# Side-chain swaps in a minibinder against an ArsR-family regulator

The target is an ArsR-family transcriptional regulator from Hyphomicrobiales, or possibly one domain of it.

Target sequence: MADPTRRTIFEKLAAGSMNASALREGMEISQPAMSQHLGVLRVAGLVREERRGRFVNYEVDPEGLALIAQWLAKYRAYWPARMEALKLLLKDMDQ

Starting minibinder: SNELEFIRKVIEENLEYYFGPKYAKEFKKRSAKAKTVEELFDVAAEVAAMAGDPNAEEKLAMIFEAVDSKLFEYYIDELISQ

Here is the predicted structure of the unmutated complex.
């Protein structure tokens, strides 16, 4: 089951890196709850810390996205042949 | 698998949107015994061809793009829900 709060956090970070205080804007969650959500996202490989001197920002982790892209690639491989088969069927029907 | 059922539902919903409920029902019937994603794509193309729609190729391409987009979100949700 999806977690709407963690999905919202991930989507905010997909739009740009930010710190935990900025992430909490517009969300009714505590600082400890935000820390827990970020921890889960980090363990899942979806976000990572970006250090800017004394400040810590969070950002989407490119390696997590690459893993998902690998999973998608096998399904994408199936559709070109099916698109071509449809094109041939439609041309035959027009004749 | 969970992916197979997810993809079946996405295709069914998009066939209904682009071709109407008759062809969504036909897909549901023909794909019920499908065991692979490849078979689901085969059935979707067959159903699109049956419609006789001059835009069937473009509509099927939109359906496959929807599958790709929805699978991306599906995997994100799987990882978020640990």
């Amino acid at each position: 089951m999806a977690d709407p709060t963690r999905r919202t956090i991930f989507e905010k970070l997909a739009a740009g890196s930010m710190n935990a205080s900025a992430l909490r804007e517009g969300m009714e969650i505590s600082q400890p709850a935000m820390s827990q959500h970020l921890g889960v996202l980090r363990v899942a490989g979806l976000v990572r810390e970006e250090r800017r001197g004394r400040f810590v920002n969070y950002e989407v982790d490119p390696e997590g996205l690459a893993l998902i892209a690998q999973w998608l690639a096998k399904y994408r491989a199936y559709w070109p042949a099916r698109m071509e088969a449809l094109k041939l069927l439609l041309k035959d029907m027009d004749q | 698998s969970n992916e197979l059922e997810f993809i079946r539902k996405v295709i069914e919903e998009n066939l209904e949107y682009y071709f109407g409920p008759k062809y969504a029902k036909e897909f549901k019937k023909r794909s019920a015994k499908a065991k692979t994603v490849e078979e689901l794509f085969d059935v979707a193309a067959e159903v699109a061809a049956m419609a006789g729609d001059p835009n069937a190729e473009e509509k099927l391409a939109m359906i496959f793009e929807a599958v790709d987009s929805k699978l991306f979100e599906y995997y994100i949700d799987e990882l978020i829900s640990q």

All structures and binding effects described here were computed, not measured.

## 1. A49P, F64L and E73R

The binder bearing A49P, F64L and E73R was predicted to engage the target less tightly than the starting design, the first incumbent. No reliable pose emerged. Binder Ala49 had rested against target Leu89, and binder Phe64 against target Trp79, Arg82 and Met83. Proline may have strained the helix, or leucine covered less surface than the ring, but the effects could not be separated.

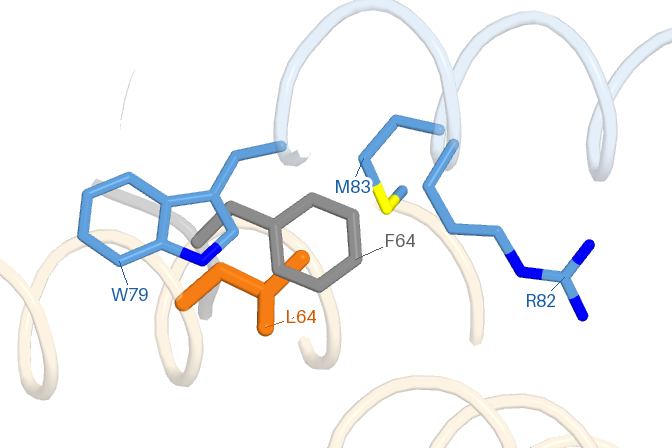
F64L beside target Trp79, Arg82 and Met83, with the old side chain gray, the new one orange and target residues blue. These views use one predicted model apiece and draw its polar contacts as dashes; the text follows the consensus of the predictions, so the two can differ.

## 2. E38D

Engineered into the incumbent, E38D loosened predicted binding. Binder Glu38, in helix 3, had lain against target Tyr78 and Arg82 and formed a salt bridge with the arginine. Aspartate, one methylene shorter, kept the bridge and the tyrosine contact but no longer packed against Arg82. This suggested that reach mattered as well as charge.

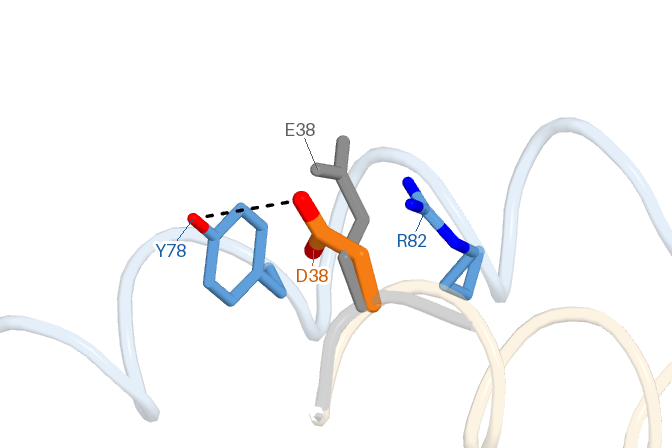
E38D with target Tyr78 and Arg82.

## 3. D42E, E57N and D68E

The D42E/E57N/D68E mutant probably bound less strongly than the incumbent, according to the prediction. The new glutamates kept their salt bridges to target Arg82 and Arg76, although binder Glu68 stopped packing against Arg76. Binder Asn57 gave up the bridge to target Lys87 and traded target Met83 for Leu90. Binder Val37 and Phe41 also lost touch with target Tyr78, so the cost may have been spread out.

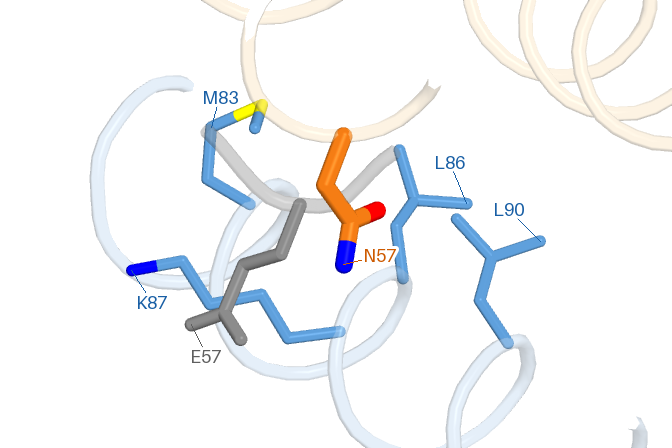
E57N with target Met83, Leu86, Lys87 and Leu90.

## 4. L71I and I80Y

For L71I with I80Y, computed affinity fell far below the incumbent's, and the placement became uncertain. In helix 4, binder Leu71 had packed against target Leu72 and Tyr75, while binder Ile80 lay against target Arg6 and Arg7. Isoleucine branches close to the backbone and tyrosine is broad and rigid, so either might have fitted poorly.

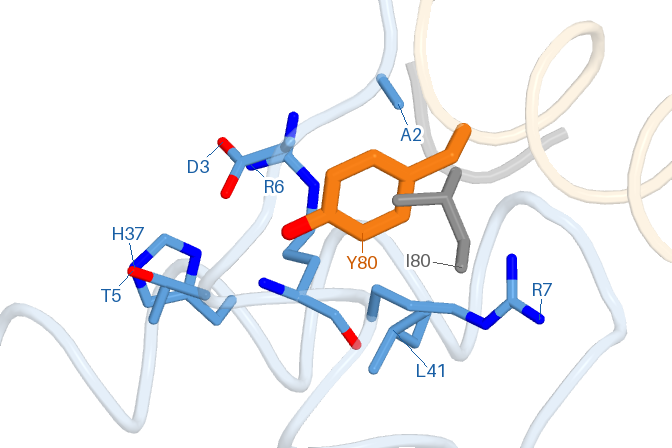
I80Y, laid onto the incumbent's pose, near target Arg6, Arg7, His37 and Leu41.

## 5. D42E, A61K and D68F

With D42E, A61K and D68F, the binder was expected to hold the target far less tightly than the incumbent. The complex could not be modelled with confidence. Phenylalanine could not replace the salt bridge from binder Asp68 to target Arg76, and lysine put a long, charged chain where binder Ala61 had touched target Met83. Either was a plausible cause.

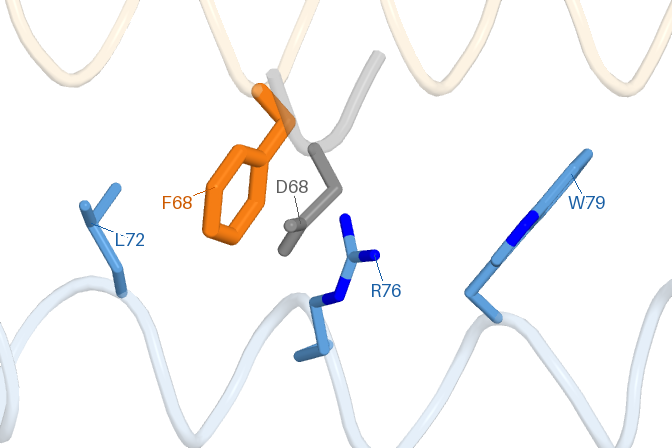
D68F with target Leu72, Arg76 and Trp79.

## 6. E65P and E73R

Introducing E65P and E73R weakened predicted binding and left no dependable pose. Binder Glu65 and Glu73 had only grazed target Trp79 and Arg7, respectively, so lost contacts explained little. Proline lacks the backbone NH that a helix needs and may have distorted helix 4, or the new arginine may have repelled target Arg7.

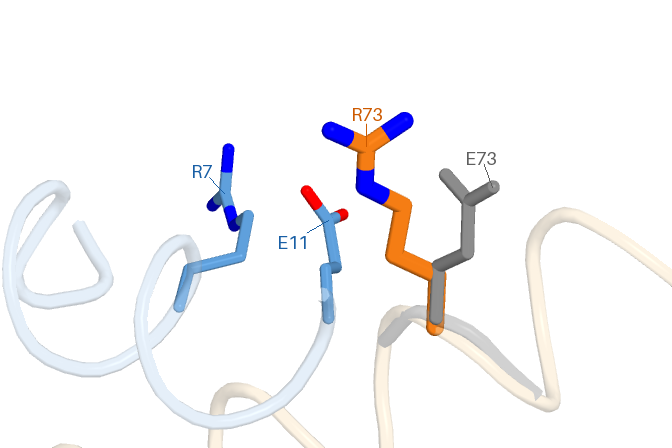
E73R with target Arg7 and Glu11.

## 7. I76Y and S81V

The I76Y/S81V mutant was modelled as a weaker binder than the incumbent, with its position unresolved. Binder Ile76 had nestled against target Phe10 and Ile68, where tyrosine may have been too large. Valine also removed the hydroxyl of binder Ser81, a loop residue that had hydrogen-bonded to the backbone of target Met1 and Ala2.

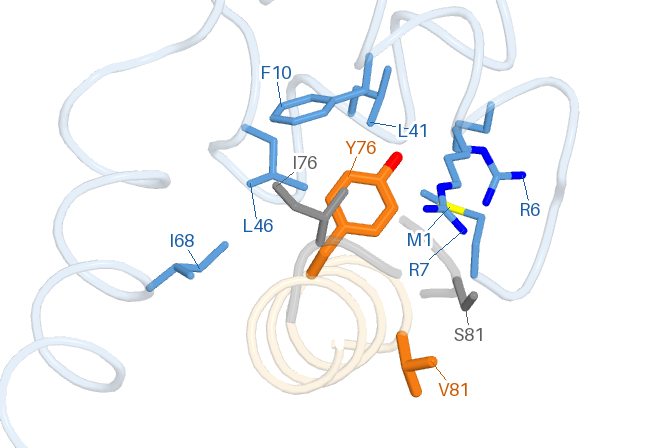
I76Y and S81V near target Met1, Arg7, Phe10 and Ile68.

## 8. D42Q

For D42Q, predicted affinity showed no real departure from the incumbent, which stayed in place. The salt bridge from binder Asp42 to target Arg82 became a hydrogen bond, so a neutral polar partner apparently sufficed. Elsewhere, binder Glu73 took over from binder Asp77 in pairing with target Arg7.

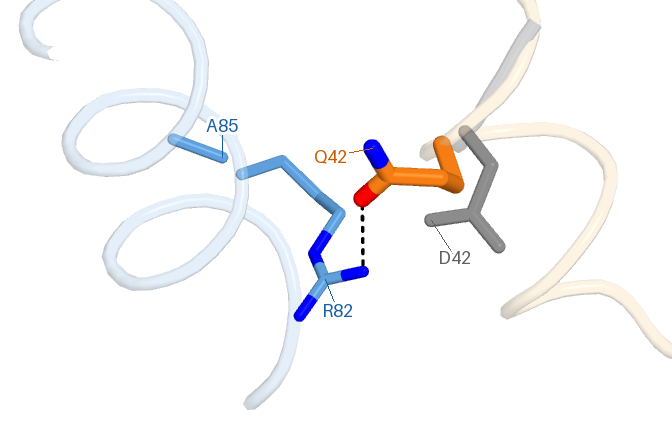
D42Q with target Arg82 and Ala85.

## 9. D68E

The binder bearing only D68E was predicted to engage the target less tightly than the incumbent. Binder Asp68 had fitted against target Arg76 and Trp79, pairing with the arginine's charge. The mutant gave no trustworthy pose, but since the charge was unchanged, the extra length was the likely problem. This swap may also have contributed to the decline of mutant 3.

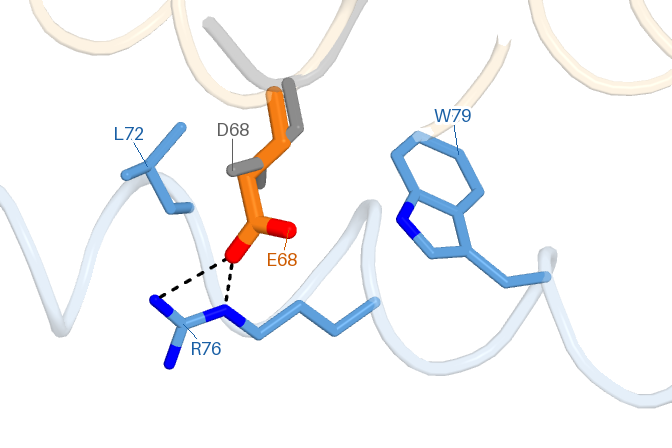
D68E with target Leu72, Arg76 and Trp79.

## 10. F64Y, F72R and I76V

Together, F64Y, F72R and I76V roughly preserved predicted binding and were not carried forward. Binder Tyr64 kept the ring's contacts with target Trp79, Arg82 and Met83. Binder Arg72 held target Leu72 but lost Leu65 and Ile68, and binder Val76 retained only target Phe10. These positions seemed tolerant, although gains and losses could have cancelled.

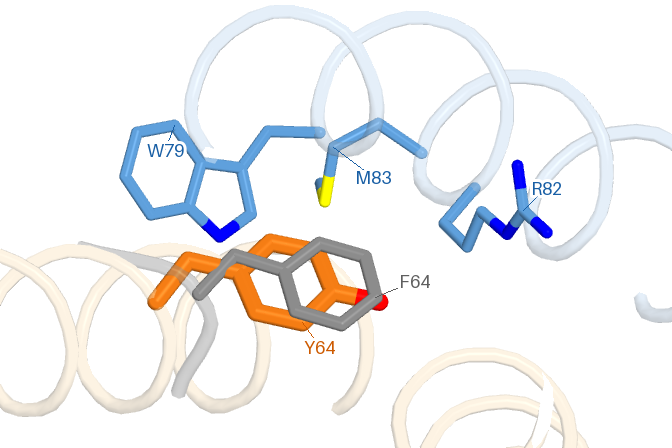
F64Y with target Trp79, Arg82 and Met83.

## 11. A45V, E57I and I80M

The A45V/E57I/I80M mutant was computed to bind more strongly and became the incumbent. Binder Ala45 had scarcely reached the target, whereas valine packed against target Arg82, Ala85 and Leu86. Binder Ile57 gave up the salt bridge to target Lys87 but lay against that residue, Leu86 and Leu90. Flexible binder Met80 reached target Leu41 and Leu46 while staying beside Arg6. Better coverage of nonpolar surface was a likely explanation, though no swap could be credited individually.

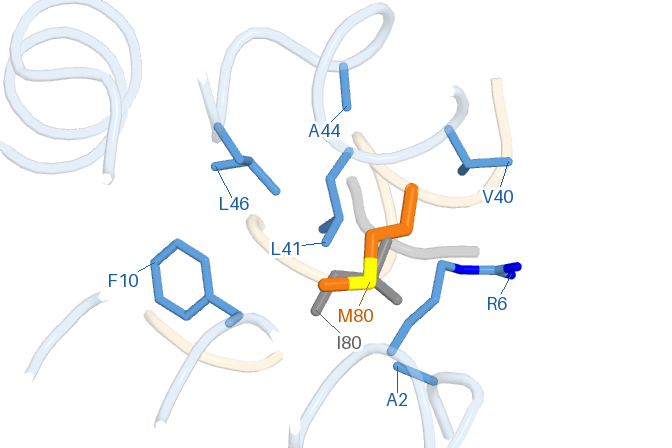
I80M with target Arg6, Phe10, Leu41 and Leu46.

## 12. F41Y and L60T

With F41Y and L60T, modelled affinity stayed about level, and the incumbent was retained. Binder Tyr41 met target Tyr78, Trp79 and Arg82 as phenylalanine had, and binder Thr60 kept leucine's contacts with target Met83 and Leu86. The added hydroxyls appeared tolerated but formed no new hydrogen bond to the target.

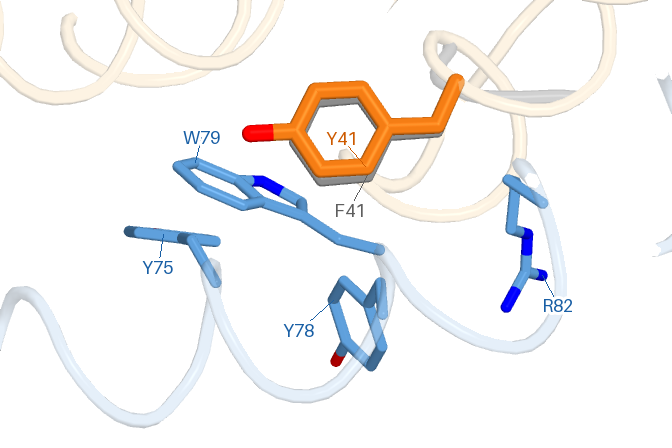
F41Y with target Tyr75, Tyr78, Trp79 and Arg82.

## 13. V45W and Y75V

The binder carrying V45W and Y75V was expected to grip the target much less tightly than the incumbent, and no convincing pose was found. Tryptophan may have overfilled the space that binder Val45 occupied beside target Ala85 and Leu86. Conversely, valine may have left a gap where binder Tyr75 had covered target Ile68, Trp71 and Leu72.

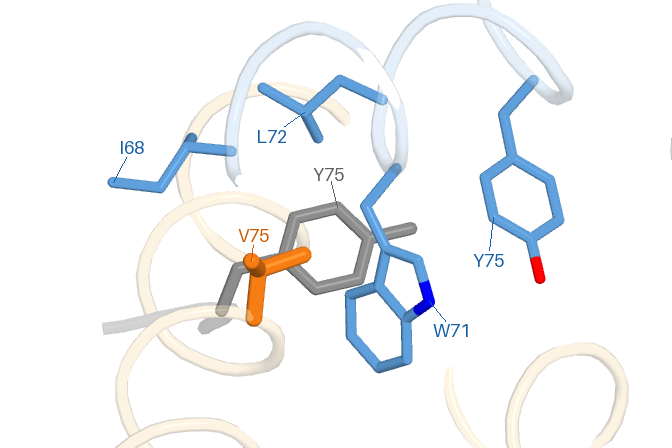
Y75V with target Ile68, Trp71, Leu72 and Tyr75.

## 14. E73N

Engineered into the incumbent, E73N tightened predicted binding and was carried forward. Binder Glu73, in helix 4, had made only glancing contact with target Arg7, whereas asparagine formed a hydrogen bond to it. The lone swap suggested that a short, well-placed amide served better than a longer acid, even opposite a positive charge.

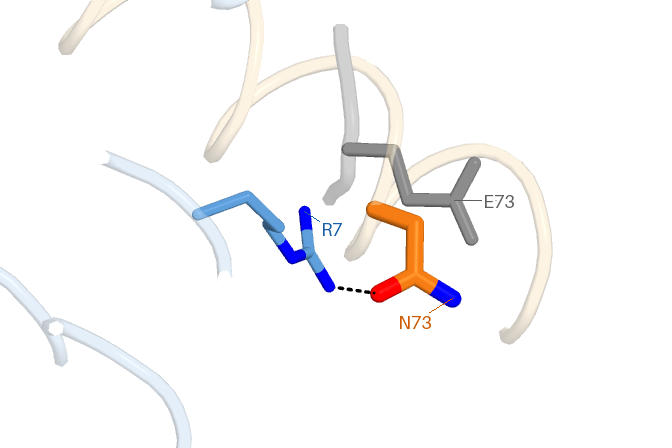
E73N with target Arg7.

## 15. F72R and L79M

The F72R/L79M mutant probably bound more strongly, by the prediction, and replaced the incumbent. Binder Met79 kept leucine's partners, target Leu46, Ile68 and Trp71. Binder Arg72 again retained only target Leu72, while binder Glu65 gained a salt bridge to target Arg76. That bridge or a closer methionine fit may have helped, but the contacts did not settle the cause.

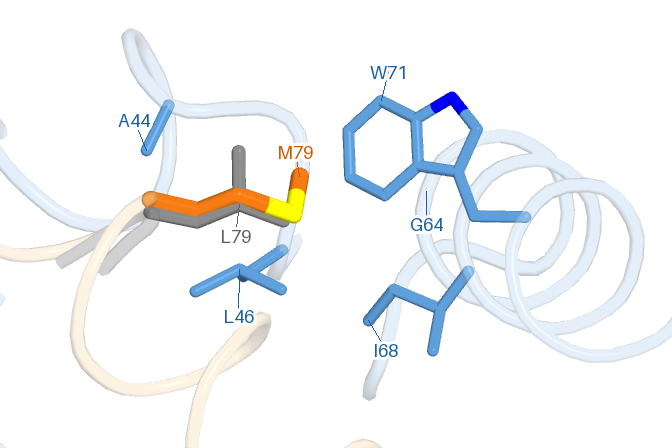
L79M with target Ala44, Leu46, Gly64, Ile68 and Trp71.

## 16. E3R, A61V and D68R

For E3R, A61V and D68R together, predicted affinity declined steeply from the incumbent, with no secure pose. Binder Glu3, in helix 1, had hydrogen-bonded to target Tyr75, and binder Ala61 had just brushed target Met83. Reversing the charge of binder Asp68 may have turned attraction to target Arg76 into repulsion, though the other swaps could have contributed.

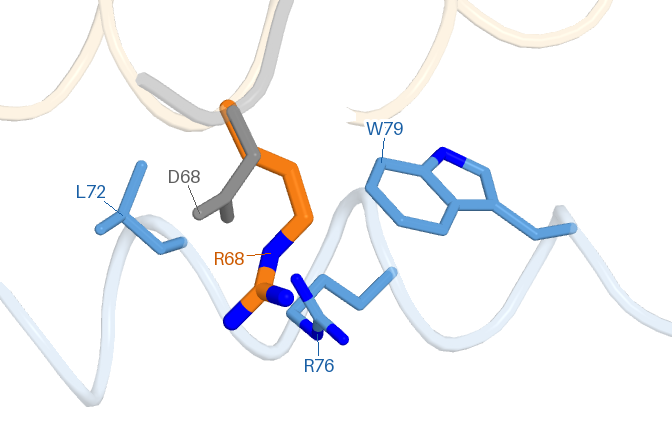
D68R, laid onto the incumbent's pose, with target Leu72, Arg76 and Trp79.

## 17. I57A and L71F

The binder bearing I57A and L71F was modelled as engaging the target far less tightly than the incumbent. Its placement was doubtful. Alanine was probably too short to match binder Ile57 against target Met83, Leu86, Lys87 and Leu90. Phenylalanine may also have crowded target Leu72 and Tyr75, the partners of binder Leu71.

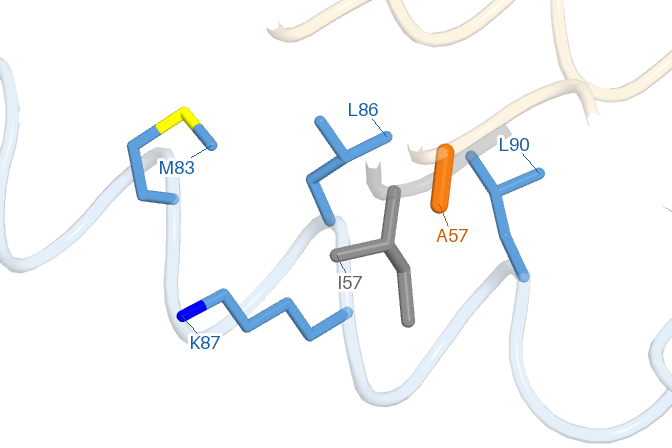
I57A with target Met83, Leu86, Lys87 and Leu90.

## 18. V37I, V45I and Y75D

Adding V37I, V45I and Y75D greatly loosened predicted binding and yielded no credible pose. The isoleucines slightly enlarged binder side chains facing target Tyr75 and Leu86, respectively. Aspartate was the likelier cause, since it replaced the binder's Tyr75 ring with a small charge beside nonpolar target Ile68, Trp71 and Leu72, but it was not tested alone.

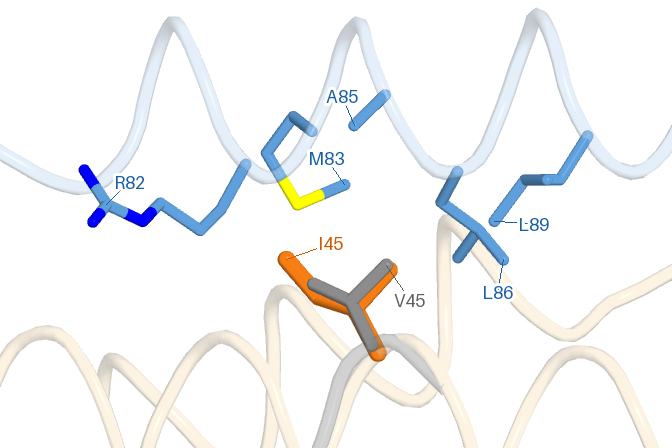
V45I, laid onto the incumbent's pose, with target Arg82, Ala85, Leu86 and Leu89.

## What the predictions favor for this target

The best design was mutant 15, carrying A45V, E57I, F72R, E73N, L79M and I80M. It was predicted to bind far better than the starting design, with a confidently modelled interface.

Final sequence: SNELEFIRKVIEENLEYYFGPKYAKEFKKRSAKAKTVEELFDVAVEVAAMAGDPNAIEKLAMIFEAVDSKLRNYYIDEMMSQ

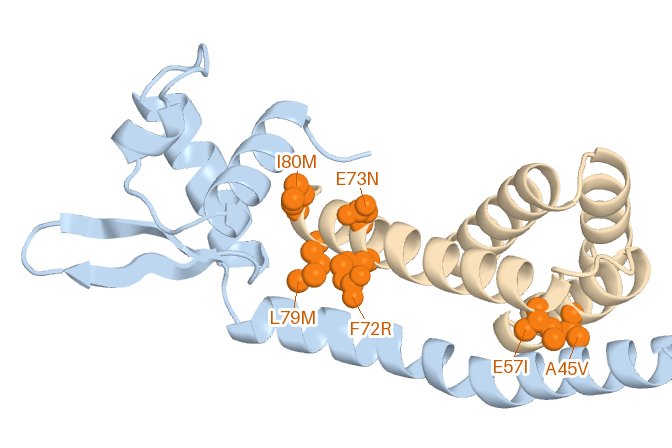
The whole final complex, with the target pale blue, the binder pale orange and side chains that differ from the start as orange spheres.

The predictions favored broad nonpolar coverage from binder helices 3 and 4. Aromatic rings at binder positions 41 and 64 suited target Trp79 and Arg82, and medium aliphatic chains at 45 and 57 suited the surface around target Leu86. Binder Leu71 and Tyr75 covered the region around target Leu72, while methionines at 79 and 80 reached target Leu46 and its neighbors.

The target's arginines favored polar partners of suitable length: glutamate at binder position 38 and aspartate or glutamine at 42 near Arg82, aspartate at 68 for Arg76, and asparagine at 73 for Arg7.

The predictions argued most directly against shortening binder Glu38 or lengthening binder Asp68. Evidence from combined swaps also discouraged helical prolines, tryptophan at 45, tyrosine at 76 or 80, and arginine facing a target arginine. Every large predicted loss included a swap at binder Asp68, Leu71 or Tyr75, making these the residues to be most cautious about replacing.